The target is an LpdD-like chaperone-like domain-containing protein from Hungatella, possibly just one domain of it: MFEELMDFTMTGHGVSVQFRVLRMGTDCLVLAAGGDTGHIGAIAFGDRDECLSNAREGHREGVVTELIYRELESVVPGGLAVLAGIHVDGITKEQITGVIALCEEGAHRIAAGLRQDQKEEKGGNQNG

The starting design is a 64-residue minibinder: RLSYNGLFTDEDDFFEFAAAVSRELRSRFGSKNLSDMTVRAVQLIEDDGYTVEEAFEQVAKEFQ

This is the structural model for those sequences.
């Protein structure tokens, strides 16, 4: 069983990125999808001790999955998987910069949300 | 069939550069307005010849 913790979208500079965050026991899955359509271009997967990163050939989401992973690894008690897929036909430098900055901001927001979820779990506040 | 995807493989240095700018701006100024500040700083460096520190000083003024 898994529990959805967060679902939100960051928008700016001609791009949008949706984040979905799921708890799987002590583990966490983060999905980042953006641009014209979502897909899976890269993954960062591991725990606090090690991270394995990979990207499909021709896909640059590795920068995004690594920056999100780095922000969250100290907050997640177990395993962490970050998948990202962001596709924009004819993407501009402004849009590239926007995607990266929205993901930095989104990762910070996810970290805050994960910390809040830990407080609610200790306090017994649950959503079904 | 399209073998071309929407990402530019010959722009690897720009992706890394933009990520470094965004990370440093967040470290110095927090996440408020981060995307706007990052885009502006990159434009100042790329288009107007600012050094990184000049761009960061300028962006801090504009968003304060």
């Amino acid at each position: 069983m898994f529990e959805e913790l967060m679902d939100f979208t960051m928008t700016g500079h001609g791009v949008s990125v949706q984040f979905r965050v799921l708890r799987m026991g002590t583990d966490c899955l983060v999905l980042a999808a953006g641009g014209d359509t979502g897909h899976i271009g890269a993954i960062a997967f591991g725990d606090r001790d090690e991270c394995l990163s990979n990207a499909r050939e021709g896909h640059r989401e590795g920068v995004v999955t690594e920056l999100i992973y780095r922000e969250l690894e100290s907050v997640v008690p177990g395993g962490l998987a970050v998948l990202a897929g962001i596709h924009v036909d004819g993407i501009t430098k402004e849009q590239i910069t926007g995607v990266i900055a929205l993901c930095e901001e989104g990762a910070h927001r996810i970290a805050a949300g994960l910390r809040q979820d830990q407080k609610e779990e200790k306090g017994g506040n649950q959503n079904g | 069939r399209l073998s071309y995807n929407g990402l530019f493989t010959d722009e690897d240095d720009f992706f890394e550069f933009a990520a470094a700018v965004s990370r440093e701006l967040r470290s110095r100024f927090g996440s408020k307005n981060l995307s706007d500040m990052t885009v502006r700083a990159v434009q100042l460096i790329e288009d107007d010849g600012y050094t990184v520190e000049e761009a960061f000083e300028q962006v801090a003024k504009e968003f304060q």

The site is mostly helical. The binder's first helix sets Phe14 and Phe15 against target Ile96, with target Lys93 and Arg60 alongside, while binder Arg26 pairs with target Glu71 and Glu104. The second helix runs over target Thr97 and Ala101 and reaches His13 in a target loop. All structures and outcomes here come from computation, so treat them as plausible estimates rather than measurements.

Each candidate is built from, and compared with, the best design so far, called the reference.

## Candidate 1: position 22

In the first helix, serine 22 goes to arginine. The serine only grazes target Ile100, Ala101 and Glu104.

The candidate scores level with the reference and is set aside. Arg22 lies against target Ala101 and forms a salt bridge with Glu104, but losses elsewhere, including binder Leu34's contact with that glutamate, may cancel the gain.

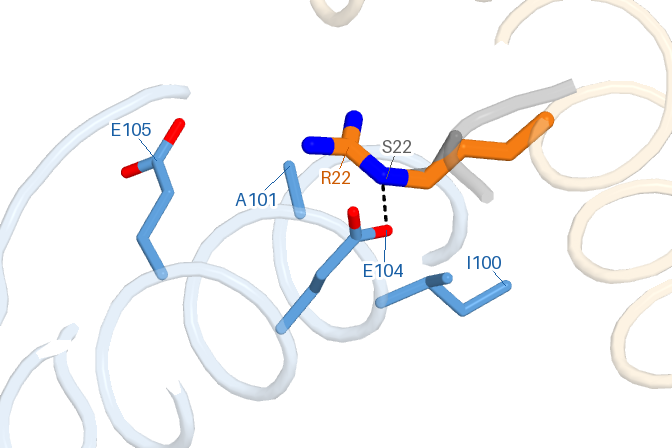
Serine 22 to arginine near target Ile100, Ala101 and Glu104, with the old side chain gray, the new one orange and target residues blue. In every panel, a dashed line is a polar contact in that particular model; the text counts only contacts that most of the models share.

## Candidate 2: positions 8, 15, 18 and 22

This combines phenylalanine 8 to tyrosine, phenylalanine 15 to tyrosine, alanine 18 to glutamine and serine 22 to glycine. Phe8 is in a loop with no lasting target contact, Phe15 rests on target Arg60 and Ile96, and Ala18 on target Thr97.

It is predicted to bind far worse, and no reliable binding pose emerges. Glycine may destabilize the helix, or glutamine may crowd the interface, but neither is tested alone.

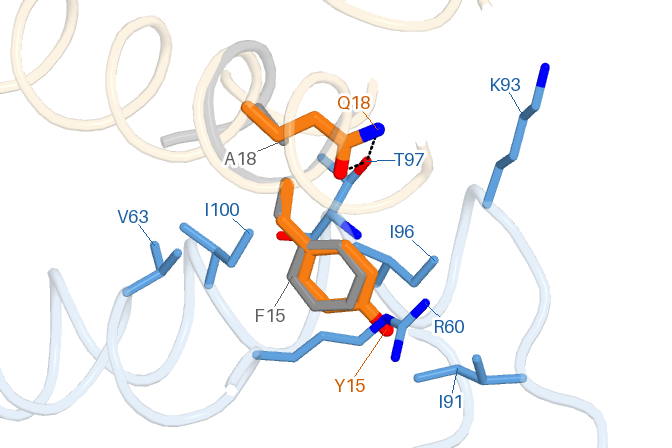
Phenylalanine 15 to tyrosine and alanine 18 to glutamine, near target Arg60, Ile96 and Thr97.

## Candidate 3: position 35

Early in the second helix, serine 35 goes to proline. The serine contacts target Ala101 and Leu102 and makes a backbone hydrogen bond to target His13.

The modelled interface improves, and this becomes the reference. The binder shifts, placing Pro35 against target Glu104, Glu105 and His108, and Phe15 against target Val63 and Val64. Proline often suits a helix's first turn, so its rigidity may help.

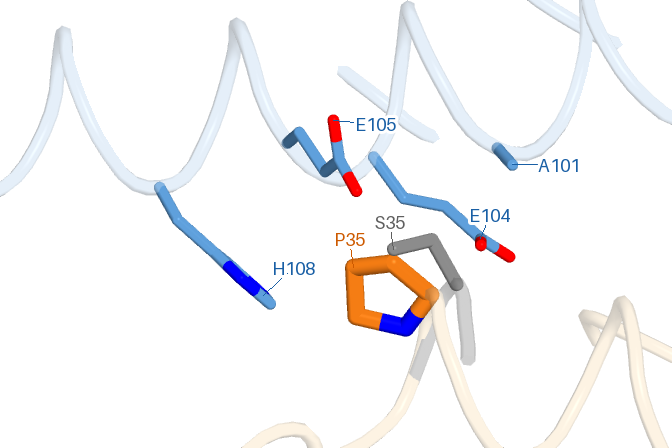
Serine 35 to proline near target Glu104, Glu105 and His108, with the old binder overlaid on the new pose.

## Candidate 4: position 15

Phenylalanine 15 goes to serine. In the reference, the ring touches target Arg60, Val63, Val64, Ile96, Val99 and Ile100.

The mutation is expected to hurt. The pose moves, and Ser15 retains only target Val63. A small polar side chain probably cannot cover this largely hydrophobic patch.

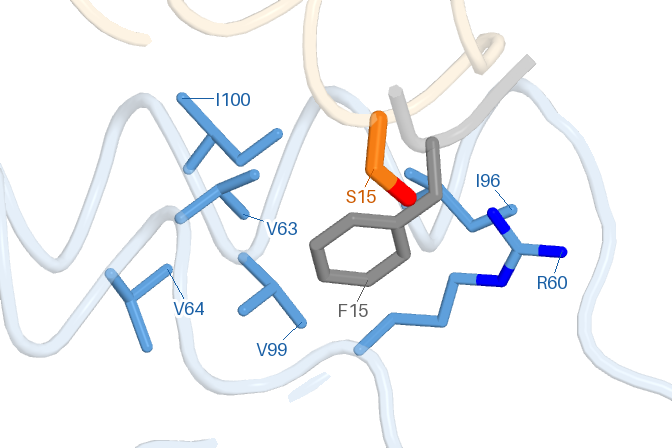
Phenylalanine 15 to serine among target Arg60, Val63, Ile96 and Ile100.

## Candidate 5: positions 19, 23, 31 and 42

The mutations are alanine 19 to histidine, arginine 23 to glutamate, serine 31 to threonine and valine 42 to leucine. Ala19 contacts target Val63, Arg23 brushes target Val63 and Glu66, and Val42 sits on target Thr97. Loop residue Ser31 hydrogen-bonds to target Glu71 and His108.

This scores far below the reference and cannot be placed on the target with confidence. Histidine's bulk or a new negative charge near target Glu66 could be responsible, though the effects cannot be separated.

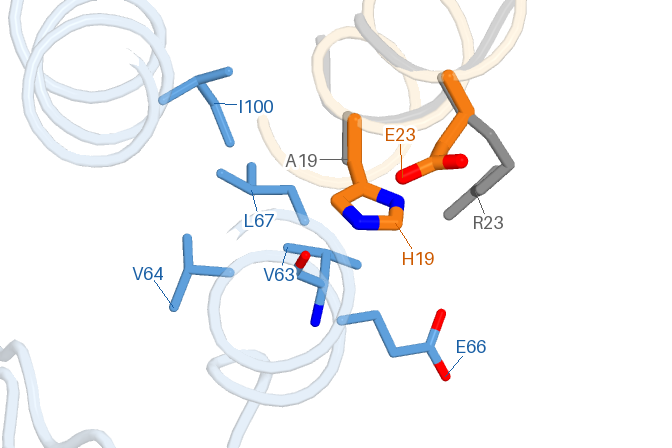
Alanine 19 to histidine and arginine 23 to glutamate, overlaid on the earlier pose near target Val63, Glu66 and Leu67.

## Candidate 6: position 46

Glutamate 46, which forms a salt bridge from the second helix to target Lys93, goes to arginine.

The swap is computed to be unfavorable. Arg46 still touches the lysine in a shifted pose, but attraction has presumably given way to repulsion between positive charges.

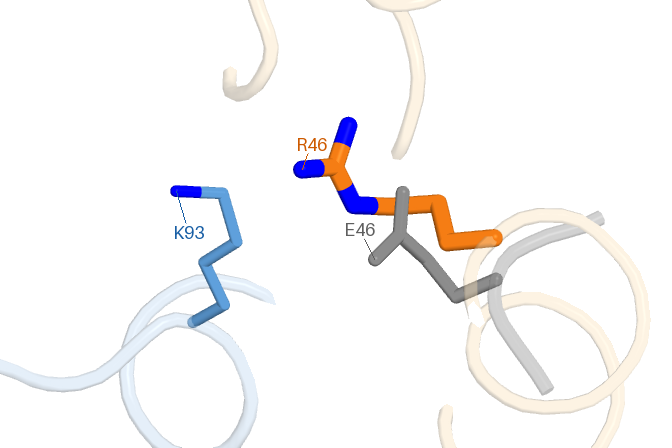
Glutamate 46 to arginine beside target Lys93.

## Candidate 7: position 38

Threonine 38, in the second helix, goes to serine. The threonine hydrogen-bonds to target Glu104.

This candidate is predicted to bind better and takes over as the reference. Ser38 only skims target Thr97 and Ala101, but the binder resettles: its Glu11 pairs with target Arg60, Ala18 meets target Thr97, and Ser22 meets target Ala101. Removing a methyl group may let the helices seat more comfortably.

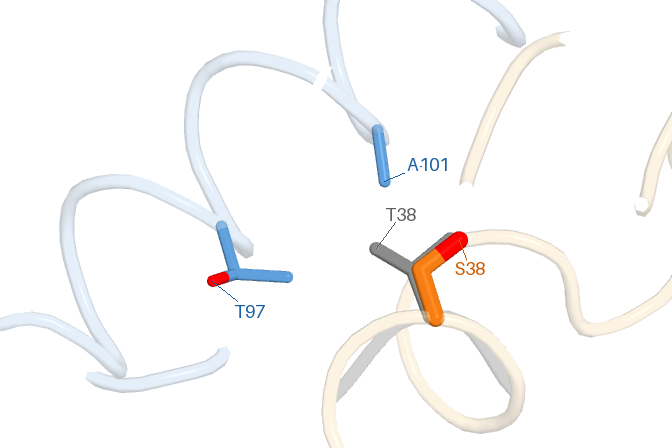
Threonine 38 to serine near target Thr97 and Ala101, with the old binder overlaid on the new pose.

## Candidate 8: position 15

Phenylalanine 15, now against target Arg60, Val63, Ile96 and Ile100, goes to leucine.

Predicted binding is about the same, so the reference stays. The pose shifts, and Leu15 keeps target Arg60 and Ile96. Given the serine result, hydrophobic bulk seems to matter more here than aromaticity.

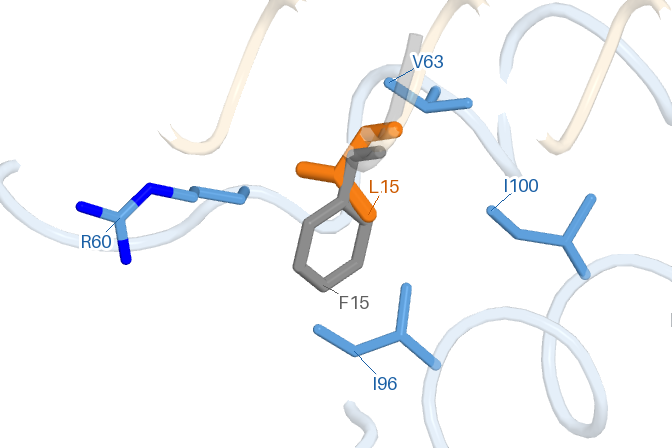
Phenylalanine 15 to leucine among target Arg60, Val63, Ile96 and Ile100.

## Candidate 9: position 22

Serine 22, currently resting on target Ala101, goes to alanine.

The mutation is expected to help and is carried forward. Ala22 contacts target Ala101 and Glu104, although binder Ala18 leaves target Thr97. Alanine favors helices and has no hydroxyl to bury, either of which could explain the gain.

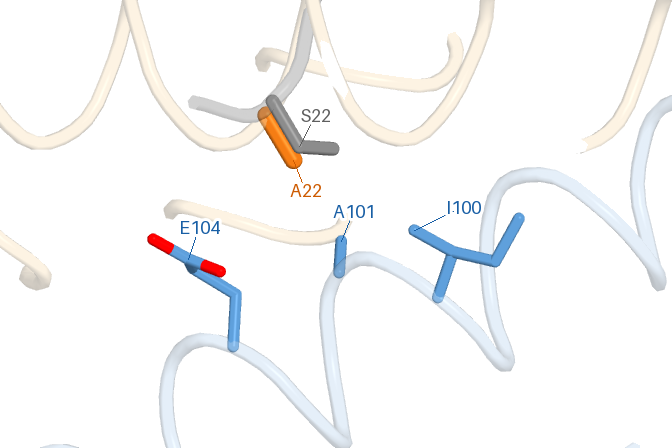
Serine 22 to alanine near target Ile100, Ala101 and Glu104.

## Candidate 10: position 15

Phenylalanine 15 goes to tyrosine, this time alone. The ring currently lies on target Val63, Ile96 and Ile100.

The computed effect is neutral, and the reference keeps phenylalanine. Tyr15 preserves those contacts and adds target Arg60, so the site appears to tolerate the hydroxyl without rewarding it.

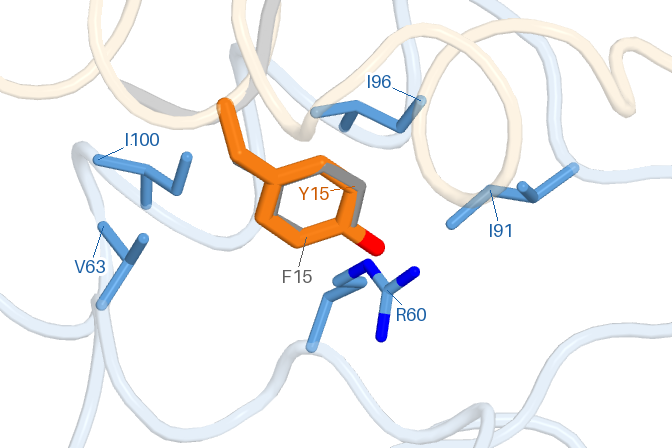
Phenylalanine 15 to tyrosine among target Arg60, Val63, Ile96 and Ile100.

## Candidate 11: position 14

In the first helix, phenylalanine 14 goes to lysine. Its ring leans on target Lys93 and Ile96.

The modelled interface deteriorates sharply. The binder moves, and Lys14 hardly reaches either residue. The likely costs are lost hydrophobic packing and a positive charge brought near target Lys93.

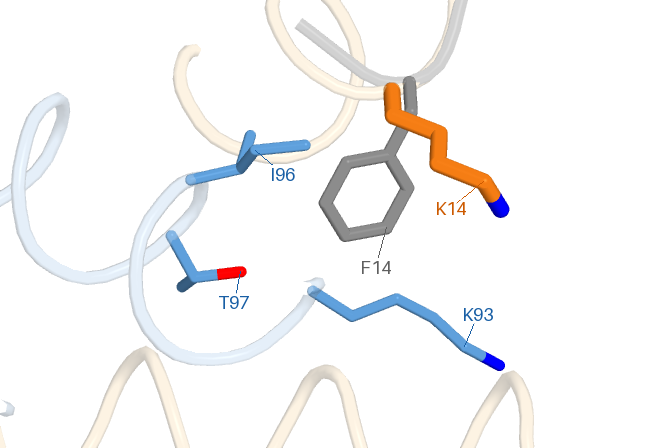
Phenylalanine 14 to lysine near target Lys93, Ile96 and Thr97.

## Candidate 12: position 43

Glutamine 43, a second-helix residue in marginal contact with target Glu94, goes to glutamate.

The prediction hardly changes, and the mutation is not kept. Glu43 puts like charges close together, but perhaps this edge is exposed enough for water to screen them.

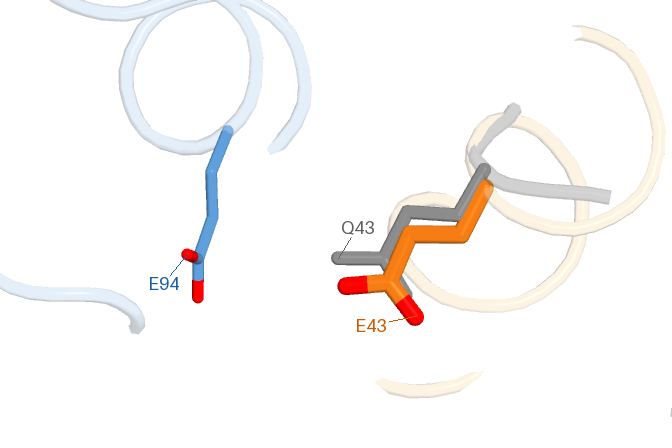
Glutamine 43 to glutamate beside target Glu94.

## Candidate 13: position 7

Leucine 7, in a loop without persistent target contact, goes to isoleucine.

It roughly ties with the reference, which stays. Ile7 does not engage the target either, consistent with a conservative swap away from the interface.

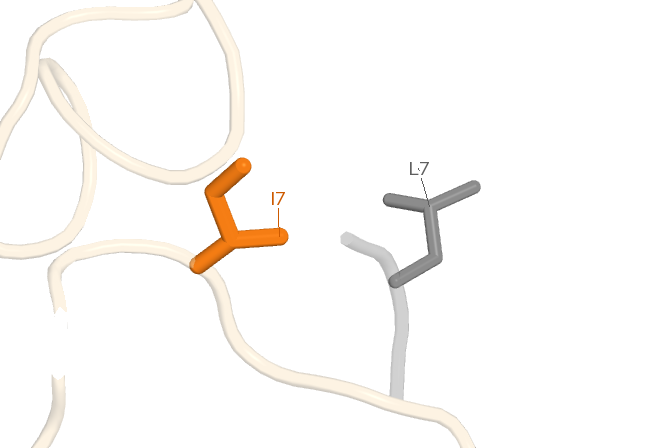
Leucine 7 to isoleucine, with the old binder overlaid on the new pose and no target residue close enough to draw.

## Candidate 14: positions 16, 22, 36 and 39

Here the mutations are glutamate 16 to leucine, alanine 22 to tyrosine, aspartate 36 to glutamine and valine 39 to histidine. Glu16 grazes target Arg60 and Val63, and Ala22 contacts target Ala101 and Glu104. Asp36 hydrogen-bonds to target His13, while Val39 nestles among target His13, Glu94 and Thr97.

Predicted binding is far worse, with no dependable pose. Rings at 22 and 39 may crowd the interface, though flexible arginine is tolerated at 22 in candidate 1. No single mutation can be blamed.

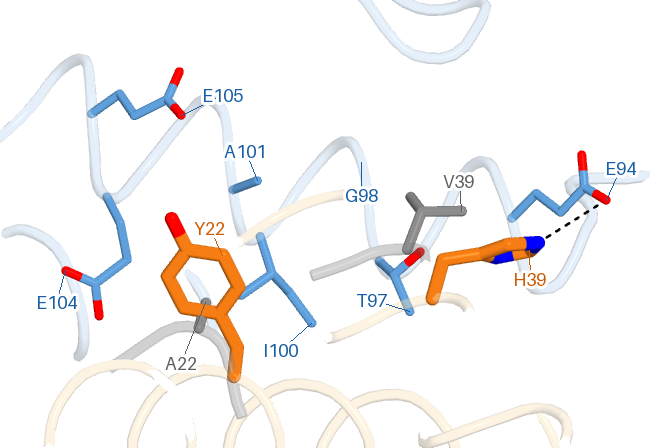
Alanine 22 to tyrosine and valine 39 to histidine, near target Glu94, Thr97, Ala101 and Glu104.

## Candidate 15: positions 2, 15, 16 and 31

This combines leucine 2 to isoleucine, phenylalanine 15 to tyrosine, glutamate 16 to arginine and serine 31 to threonine. Leu2 is in a strand off the interface, and Phe15 covers target Val63, Ile96 and Ile100. Glu16 lightly touches target Arg60 and Val63, as Ser31 does target Glu105 and His108.

The candidate scores above the reference and replaces it. Thr31 settles against target Glu105 and His108, Tyr15 adds target Arg60, and binder Ala18 gains target Ile100. Arg16 only brushes target Val63, and Ile2 stays uninvolved. Tyrosine alone is neutral, so threonine's extra packing is a plausible contributor, but the credit belongs to the set.

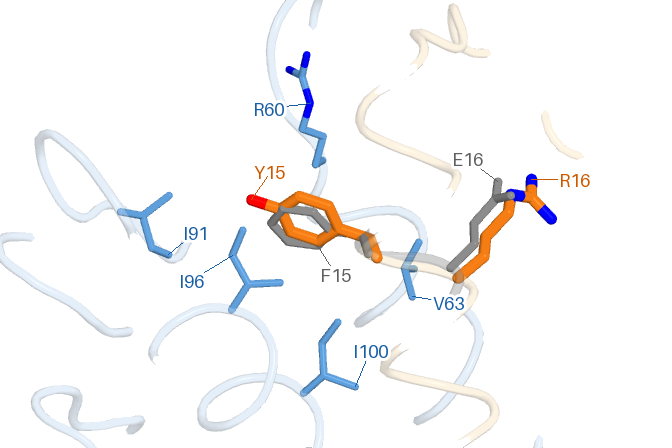
Phenylalanine 15 to tyrosine and glutamate 16 to arginine, near target Arg60, Val63 and Ile96.

## Candidate 16: positions 4, 5, 11 and 14

The mutations are tyrosine 4 to phenylalanine, asparagine 5 to tyrosine, glutamate 11 to methionine and phenylalanine 14 to leucine. Strand residue Tyr4 and loop residue Asn5 lack stable target contacts. Glu11 pairs with target Arg60, and Phe14 rests on target Lys93 and Ile96.

The combination is computed to be unfavorable and is dropped. Leu14 keeps the same partners, Met11 touches target Ile96, and positions 4 and 5 remain unengaged. Losing the salt bridge or shrinking residue 14 could account for it.

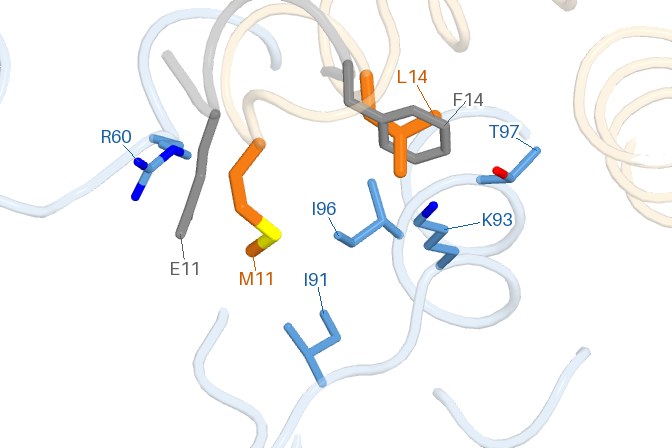
Phenylalanine 14 to leucine and glutamate 11 to methionine, near target Arg60, Lys93 and Ile96.

## What the predictions favor

The best design is candidate 15, which inherits Pro35, Ser38 and Ala22 and is predicted to bind far better than the start: RISYNGLFTDEDDFYRFAAAVARELRSRFGTKNLPDMSVRAVQLIEDDGYTVEEAFEQVAKEFQ

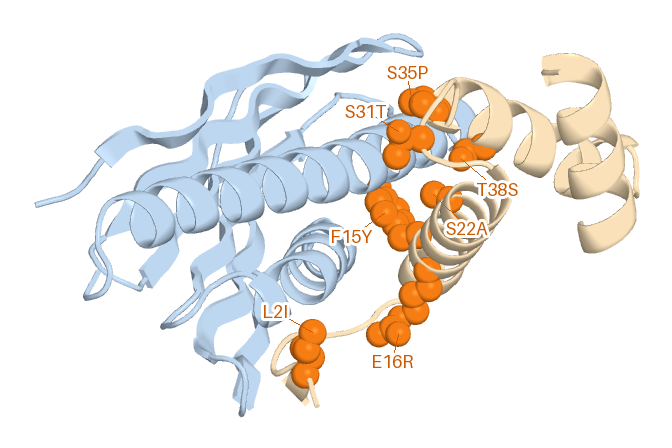
The final complex, with the target pale blue, the binder pale orange and side chains that differ from the start as orange spheres.

On the binder's first helix, the predictions favor hydrophobic bulk around target Ile96: phenylalanine at 14, and phenylalanine, tyrosine or leucine at 15. Near target Ala101, they prefer alanine at 22, proline at 35 and serine at 38. Binder Val39 and Val42 cover target Thr97, Thr31 and Leu34 meet target Glu105, and Asp36 hydrogen-bonds to target His13, though none of these is tested alone.

Complementary charges surround this core in the model: binder Glu11 with target Arg60, binder Arg26 with target Glu71 and Glu104, and binder Glu46 with target Lys93. The predictions argue against positive charge at 14 or 46, a small polar residue at 15 and, less certainly, enlarging several closely packed side chains at once.